Substitutions in a nanobody against a Methylobacterium DUF1795 domain-containing protein

The starting design is a nanobody that rests its CDR3 against strands and a helix of the target, a DUF1795 domain-containing protein from Methylobacterium, while its framework helps cradle a target loop.

Target sequence: MPMSRSSRGGLPILVTGMLLCGPASAGSPVQHYSNDRFGFSVDLPAELIAEPPPDNGDGQAFHAPDNTLRVTVSGLNNALDQTLTDFIASDRARCRHQPPDYLLERPDRIVFSCMTADGILYQKTIRSGRGTDTAFVSLRIRYPASEKARWQAAVVTASNTFRILASARER

Starting design: QLQLVESGGGLVQAGGSMRLSCAASGFRDFEVMGWHRQAPGKQRELVAKISDDGTSYDDSVKGRFTISRDNTKNTVYLQMNSLKVEDTAVYYCAAVDSRGGMRHSYWGQGTQVTVSS

Backbone model:
Amino acid sequence: MPMSRSSRGGLPILVTGMLLCGPASAGSPVQHYSNDRFGFSVDLPAELIAEPPPDNGDGQAFHAPDNTLRVTVSGLNNALDQTLTDFIASDRARCRHQPPDYLLERPDRIVFSCMTADGILYQKTIRSGRGTDTAFVSLRIRYPASEKARWQAAVVTASNTFRILASARER
Amino acid sequence: QLQLVESGGGLVQAGGSMRLSCAASGFRDFEVMGWHRQAPGKQRELVAKISDDGTSYDDSVKGRFTISRDNTKNTVYLQMNSLKVEDTAVYYCAAVDSRGGMRHSYWGQGTQVTVSS
Repeated sequence: MPMSRSSRGGLPILVTGMLLCGPASAGSPVQHYSNDRFGFSVDLPAELIAEPPPDNGDGQAFHAPDNTLRVTVSGLNNALDQTLTDFIASDRARCRHQPPDYLLERPDRIVFSCMTADGILYQKTIRSGRGTDTAFVSLRIRYPASEKARWQAAVVTASNTFRILASARER
Repeated sequence: QLQLVESGGGLVQAGGSMRLSCAASGFRDFEVMGWHRQAPGKQRELVAKISDDGTSYDDSVKGRFTISRDNTKNTVYLQMNSLKVEDTAVYYCAAVDSRGGMRHSYWGQGTQVTVSS
């Protein structure tokens, strides 16, 4: 059975090791987060506990009940005209090795994953908007290396569903 | 809560110098700080920024303006030399920090710089 494939953003094949029954690839329950201020959304494990939201509505932090997964999603207006590379530089500098163990660079997004002093960091940052109205939206996921097998499917789901909504793209 | 407060603006003759300061009301490890300006009827433009990775300047001010910071005081400075009438604007301090796994941006209220010929 061919694994499903999808749209662009990477190579065009979607997959794998998952399904069939595929079927039940929807077996893990998710919760949906949507941020109206910055126009992005993501699906996260339903078991994660939302932390008190920040006062300004920029995003949301979540953690697993046992604290073995932490997720932050957020947006920020590009007030200081940073490039995407400049914007993520401090996050990327947390990696024990350069370049990160995984790195995908596109004009409008960077994805990387690496070992840090605090465990594995996975980050996806997307630039939205044009010219002086540029913003960055980021998905950051942290978990101990010992928990990788447990959380890997959730990381894939969050990454694949983390996206800019159509209205924000037109900004 | 956190406030950025600019000071040091005012009236100066063309060719003169002026130093702007911007202080945060509380301790923060800002990842990047900088200055924008807005002249009457024009869009706000970034003038200079500073981070641990260095400094960056708009082409119109290179060689005349110098950005610096004092992390012990949470203060960023803009030294403006060889001022021109076209430098007349309201100057705004901006900063970005990272807290709680999120970045936050902050703006000052602005300080007027007027360069007379």

Numbering is sequential along each chain and follows no antibody scheme. The binder's Val32, Leu46 and Ala94 surround target Leu80, while its His36 and Lys49 hydrogen-bond to that loop's backbone. Binder Met102 lies on the strands, and Arg103 forms a salt bridge with target Asp91. All structures and outcomes here are computed predictions, untested by experiment.

The first variant makes S98Y in CDR3, where Ser98 has no steady target contact. Does it sacrifice binding strength?

Result: No, predicted strength improves, and this becomes the current lead. Tyr98 hydrogen-bonds to target Asp91 and Arg140 and rests against Asp91, probably spanning a gap that serine cannot. Binder Gly101 gives up its backbone bond to Arg140.

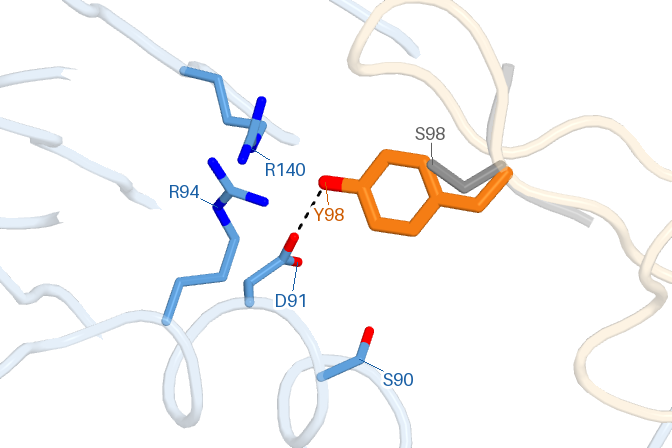
S98Y, with the old side chain gray, the new one orange, and target Ser90, Asp91, Arg94 and Arg140 blue. The close-ups each come from a single predicted structure, whose polar contacts are dashed; the text follows the consensus of the predictions, so the two can differ.

Val32 in CDR1 sits against target Leu80. Is the V32Q variant predicted to be the better binder?

Result: No, it is predicted far worse, with no reliable pose. A longer, polar side chain probably suits the hydrophobic cluster around Leu80 poorly.

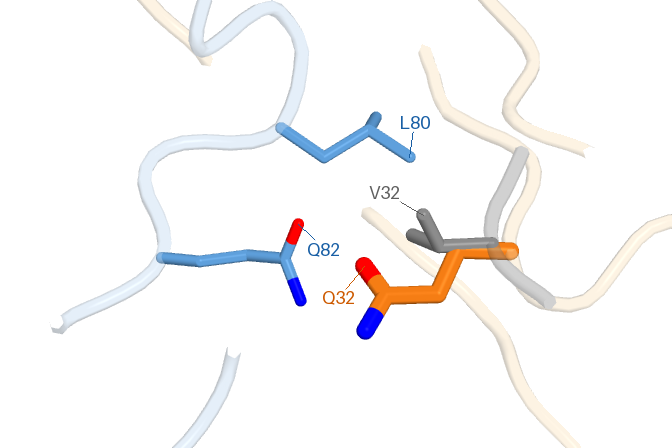
V32Q beside target Leu80 and Gln82.

Ser105 in CDR3 touches target Leu76. Is S105R a gain or a loss for binding?

Result: A large predicted loss, and the binder cannot be placed with confidence. Arginine may be too bulky and highly charged for this spot.

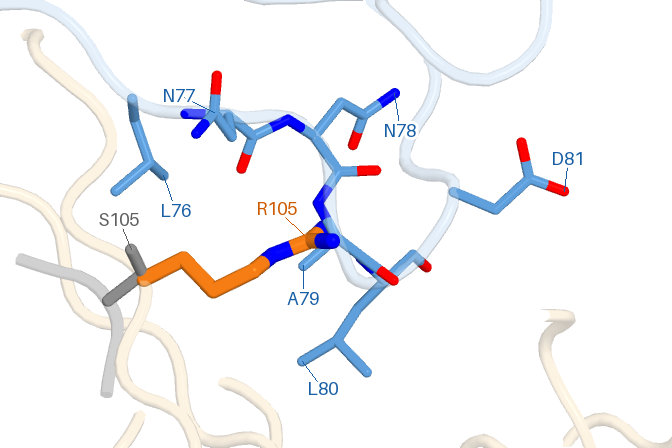
S105R laid onto the earlier pose, near target Leu76 through Asp81.

Ala94, at the base of CDR3, only grazes target Leu80. Does A94V make the nanobody bind better?

Result: Yes, modelled binding rises sharply, and A94V joins the current lead. Val94 packs against Leu80, its two extra methyl groups likely filling space that alanine leaves empty.

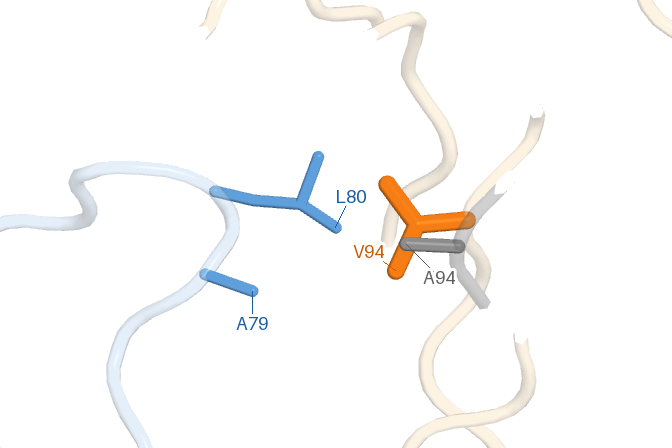
A94V beside target Ala79 and Leu80.

Binder Met102 covers target Pro54, Gly59, Gln60, Ala61, Thr72 and Ser74, while binder Ser105 now just brushes Leu76. Would M102F with S105N leave binding unaffected?

Result: No, predicted binding rises, and both are carried forward. Phe102 covers the same patch, while Asn105 packs against target Leu76 and hydrogen-bonds to the Asn77 backbone. Either the rigid ring or the added bond could help, but their shares cannot be separated.

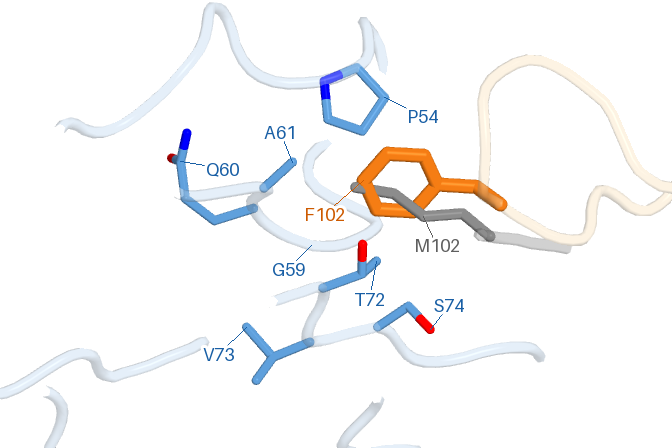
M102F over target Pro54, Gly59, Gln60, Ala61, Thr72 and Ser74.

Binder Val94 meets target Leu80, and binder Tyr98 hydrogen-bonds to Arg140. Does combining V94I and Y98F sacrifice strength?

Result: No, predicted strength is preserved, and the current lead stays. Ile94 still meets Leu80, and Phe98 leans on Arg140. The tyrosine hydroxyl seems dispensable, although the two substitutions could offset each other.

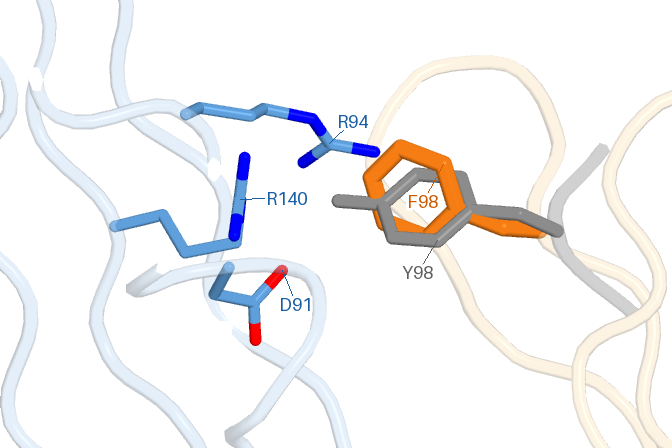
Y98F near target Asp91, Arg94 and Arg140.

Y98K replaces the same tyrosine, bonded to target Arg140, with a positive residue. Is this variant the better binder?

Result: No, it is predicted comparable and is not kept. Lys98 hydrogen-bonds to target Ser90 and forms a salt bridge with Asp91, apparently a fair exchange for the Arg140 bond.

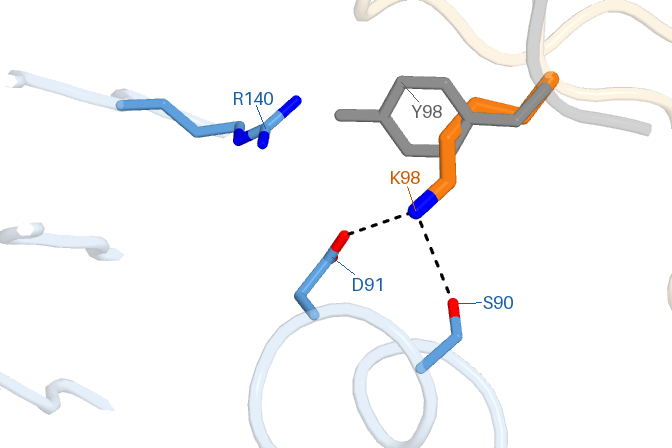
Y98K near target Ser90, Asp91 and Arg140.

Y98P puts proline in place of that Arg140 partner. Is this a gain or a loss?

Result: A predicted loss. Pro98 makes only glancing contact with target Ser90, and binder Arg103 comes away from target Leu76. Proline probably lacks the necessary reach and may also constrain the loop.

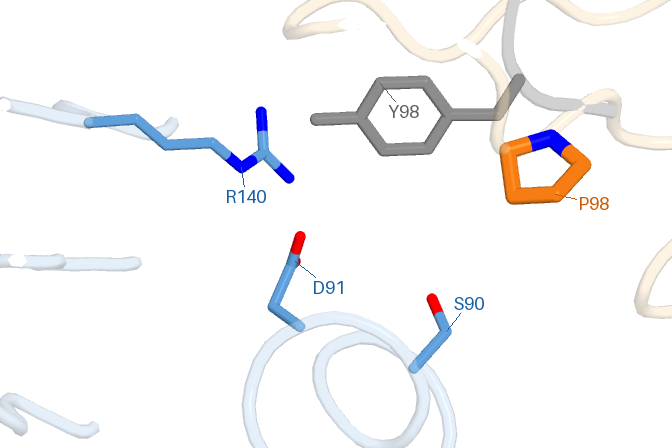
Y98P with target Ser90, Asp91 and Arg140.

Binder Phe102 spreads over the target patch that includes Pro54, Ala61 and Thr72. Does F102E improve binding?

Result: No, computed binding is far worse. Glu102 retains only Thr72, and binder His104 loses a hydrogen bond to target Asp58. This uncharged surface likely offers a carboxylate little in return for shedding its water.

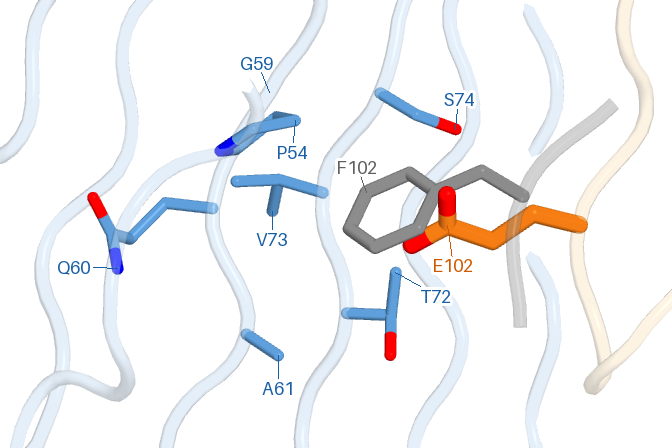
F102E with target Pro54, Ala61, Thr72 and Ser74.

His104 in CDR3 hydrogen-bonds to target Asp58. Is it true that H104Y would leave binding unaffected?

Result: Yes, predicted binding is essentially unaffected, and histidine stays. Tyr104 lies against target Pro54 and Asn56, so new packing may make up for the lost bond.

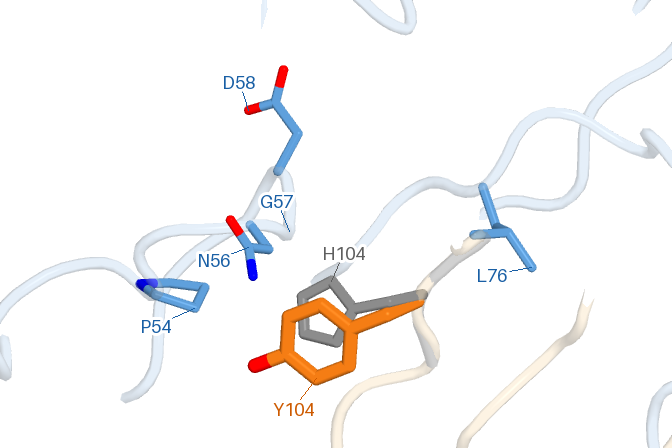
H104Y near target Pro54, Asn56 and Asp58.

Besides its salt bridge to target Asp91, binder Arg103 packs against Leu76 and Phe87 and hydrogen-bonds to Ser90 and the Phe87 backbone. Does R103T sacrifice strength?

Result: Yes, predicted strength falls. Thr103 keeps both packing partners but none of the polar links. Those links to the helix seem to matter, and contacts gained elsewhere do not compensate.

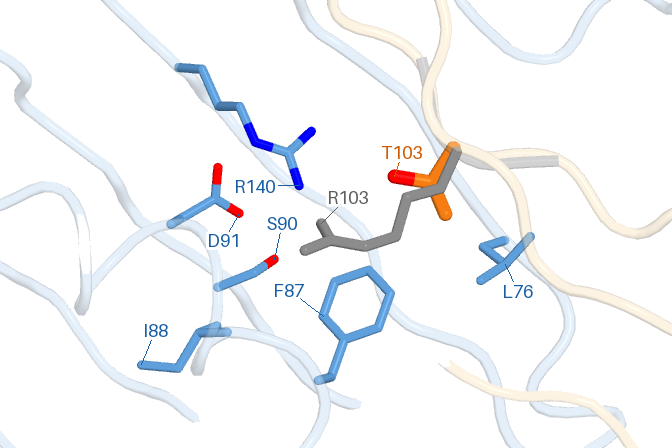
R103T among target Leu76, Phe87, Ser90 and Asp91.

Binder Asn105 rests on target Leu76 and bonds to the Asn77 backbone. Is the N105E variant expected to bind better?

Result: No, it is predicted worse. Glu105 merely skims target Leu76, Asn77 and Ala79, and binder His104 loses its Asp58 bond. Glutamate lacks asparagine's side-chain hydrogen-bond donor, which may explain the missing backbone link.

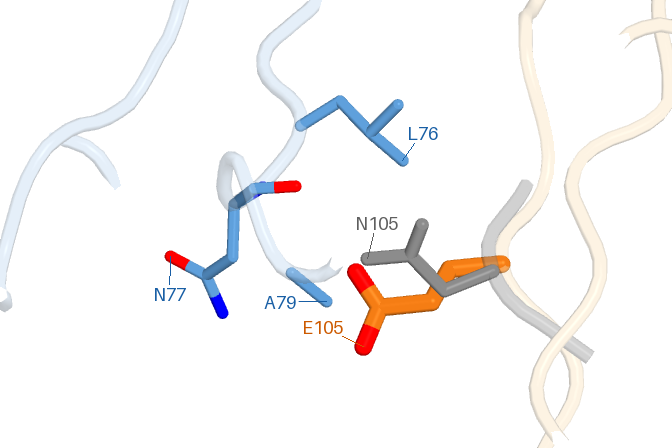
N105E beside target Leu76, Asn77 and Ala79.

V94Y places an aromatic ring where binder Val94 meets target Leu80. Is that a gain or a loss?

Result: A large predicted loss. The pose shifts, Tyr94 hydrogen-bonds to target Ser90, and binder Val32 parts from Leu80 and Gln82. The ring is probably too big for the space valine fills.

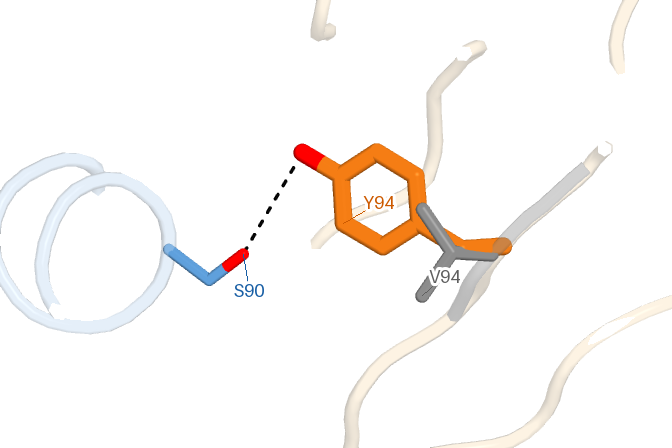
V94Y and target Ser90, with the old binder laid onto the new pose.

H104F replaces the binder histidine bonded to target Asp58 with a nonpolar ring. Does binding go up?

Result: No, modelled binding stays about the same, and the current lead is unchanged. Phe104 rests on target Pro54, again suggesting that ring packing can stand in for the hydrogen bond.

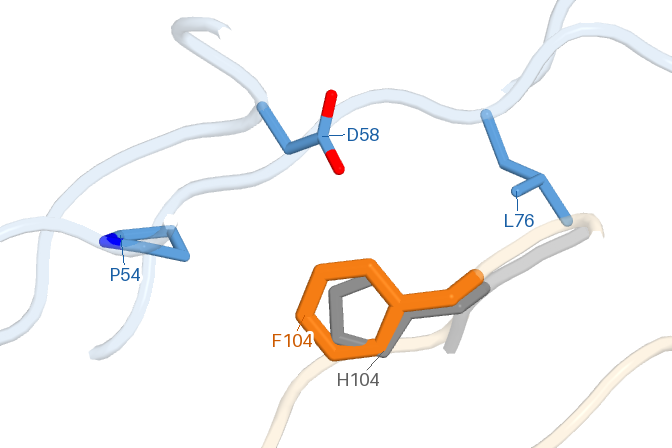
H104F near target Pro54, Asp58 and Leu76.

Asp53 in CDR2 lies close to another negative residue, target Asp86. Would D53S leave binding unaffected?

Result: Yes, predicted binding hardly moves, and the substitution is not kept. Ser53 scarcely reaches Asp86. The repulsion it removes is probably weak, perhaps screened by water.

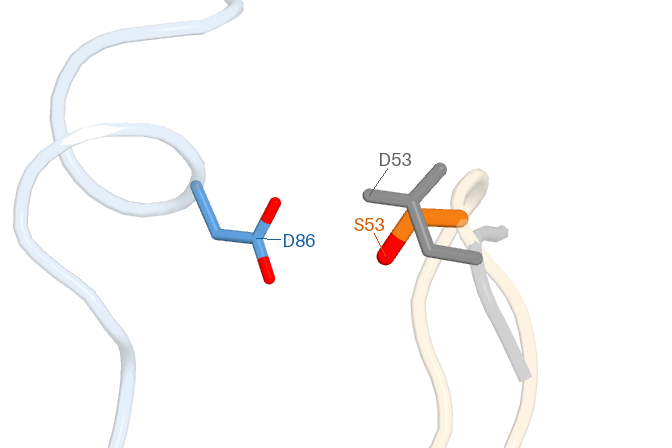
D53S beside target Asp86.

Met33 in CDR1 grazes target Leu80, while binder Arg103 engages Leu76, Phe87, Ser90 and Asp91. Does pairing M33D with R103F sacrifice strength?

Result: Yes, predicted strength drops steeply. Asp33 still only grazes Leu80. Phe103 packs against target Leu76, Phe87 and Arg140 without arginine's polar links, and binder Glu31 loses its bond to Ser90. The missing links, the new charge near Leu80, or both could be responsible.

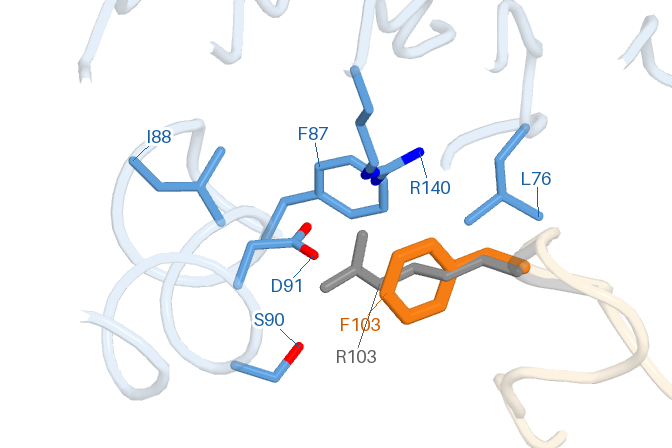
R103F among target Leu76, Phe87, Asp91 and Arg140.

V94W and Y98E together alter the binder's contacts with target Leu80 and Arg140, respectively. Is this variant the better binder?

Result: No, it is predicted far worse and has no dependable pose. Tryptophan may crowd position 94, as tyrosine seems to, and glutamate may repel target Asp91, but neither effect is isolated.

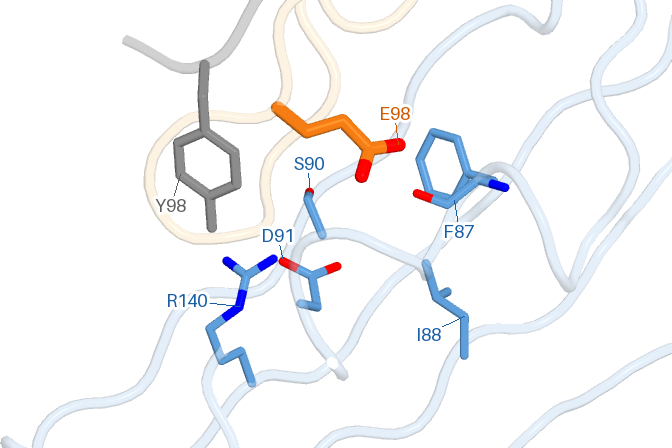
Y98E laid onto the earlier pose, near target Ser90, Asp91 and Arg140.

The best design overall carries A94V, S98Y, M102F and S105N. It has a confidently modelled interface and is predicted to bind far better than the start.

Final design: QLQLVESGGGLVQAGGSMRLSCAASGFRDFEVMGWHRQAPGKQRELVAKISDDGTSYDDSVKGRFTISRDNTKNTVYLQMNSLKVEDTAVYYCVAVDYRGGFRHNYWGQGTQVTVSS

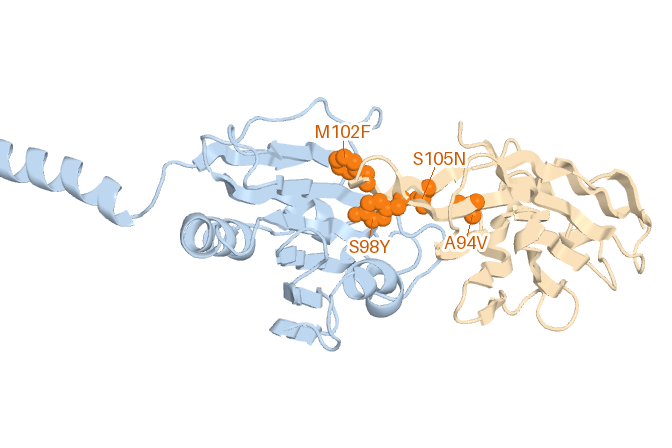
The final complex, with the target pale blue, the binder pale orange, and side chains that differ from the start as orange spheres.

Against this target, the predictions favor a snug hydrophobic cradle for Leu80, with valines at binder positions 32 and 94. Isoleucine appears tolerated at 94, whereas alanine seems too small and aromatic rings too large. Further along CDR3, they favor a broad nonpolar side chain such as phenylalanine at 102, arginine at 103 to bond with the target helix, and a compact neutral residue such as asparagine at 105.

Binder position 98 appears to need enough reach to meet target Asp91 or Arg140, which tyrosine, lysine and probably phenylalanine supply. Position 104 accepts several rings, and 53 takes aspartate or serine. The predictions argue against glutamine at 32, proline at 98, negative charge at 102, loss of the arginine at 103, and long charged side chains at 105.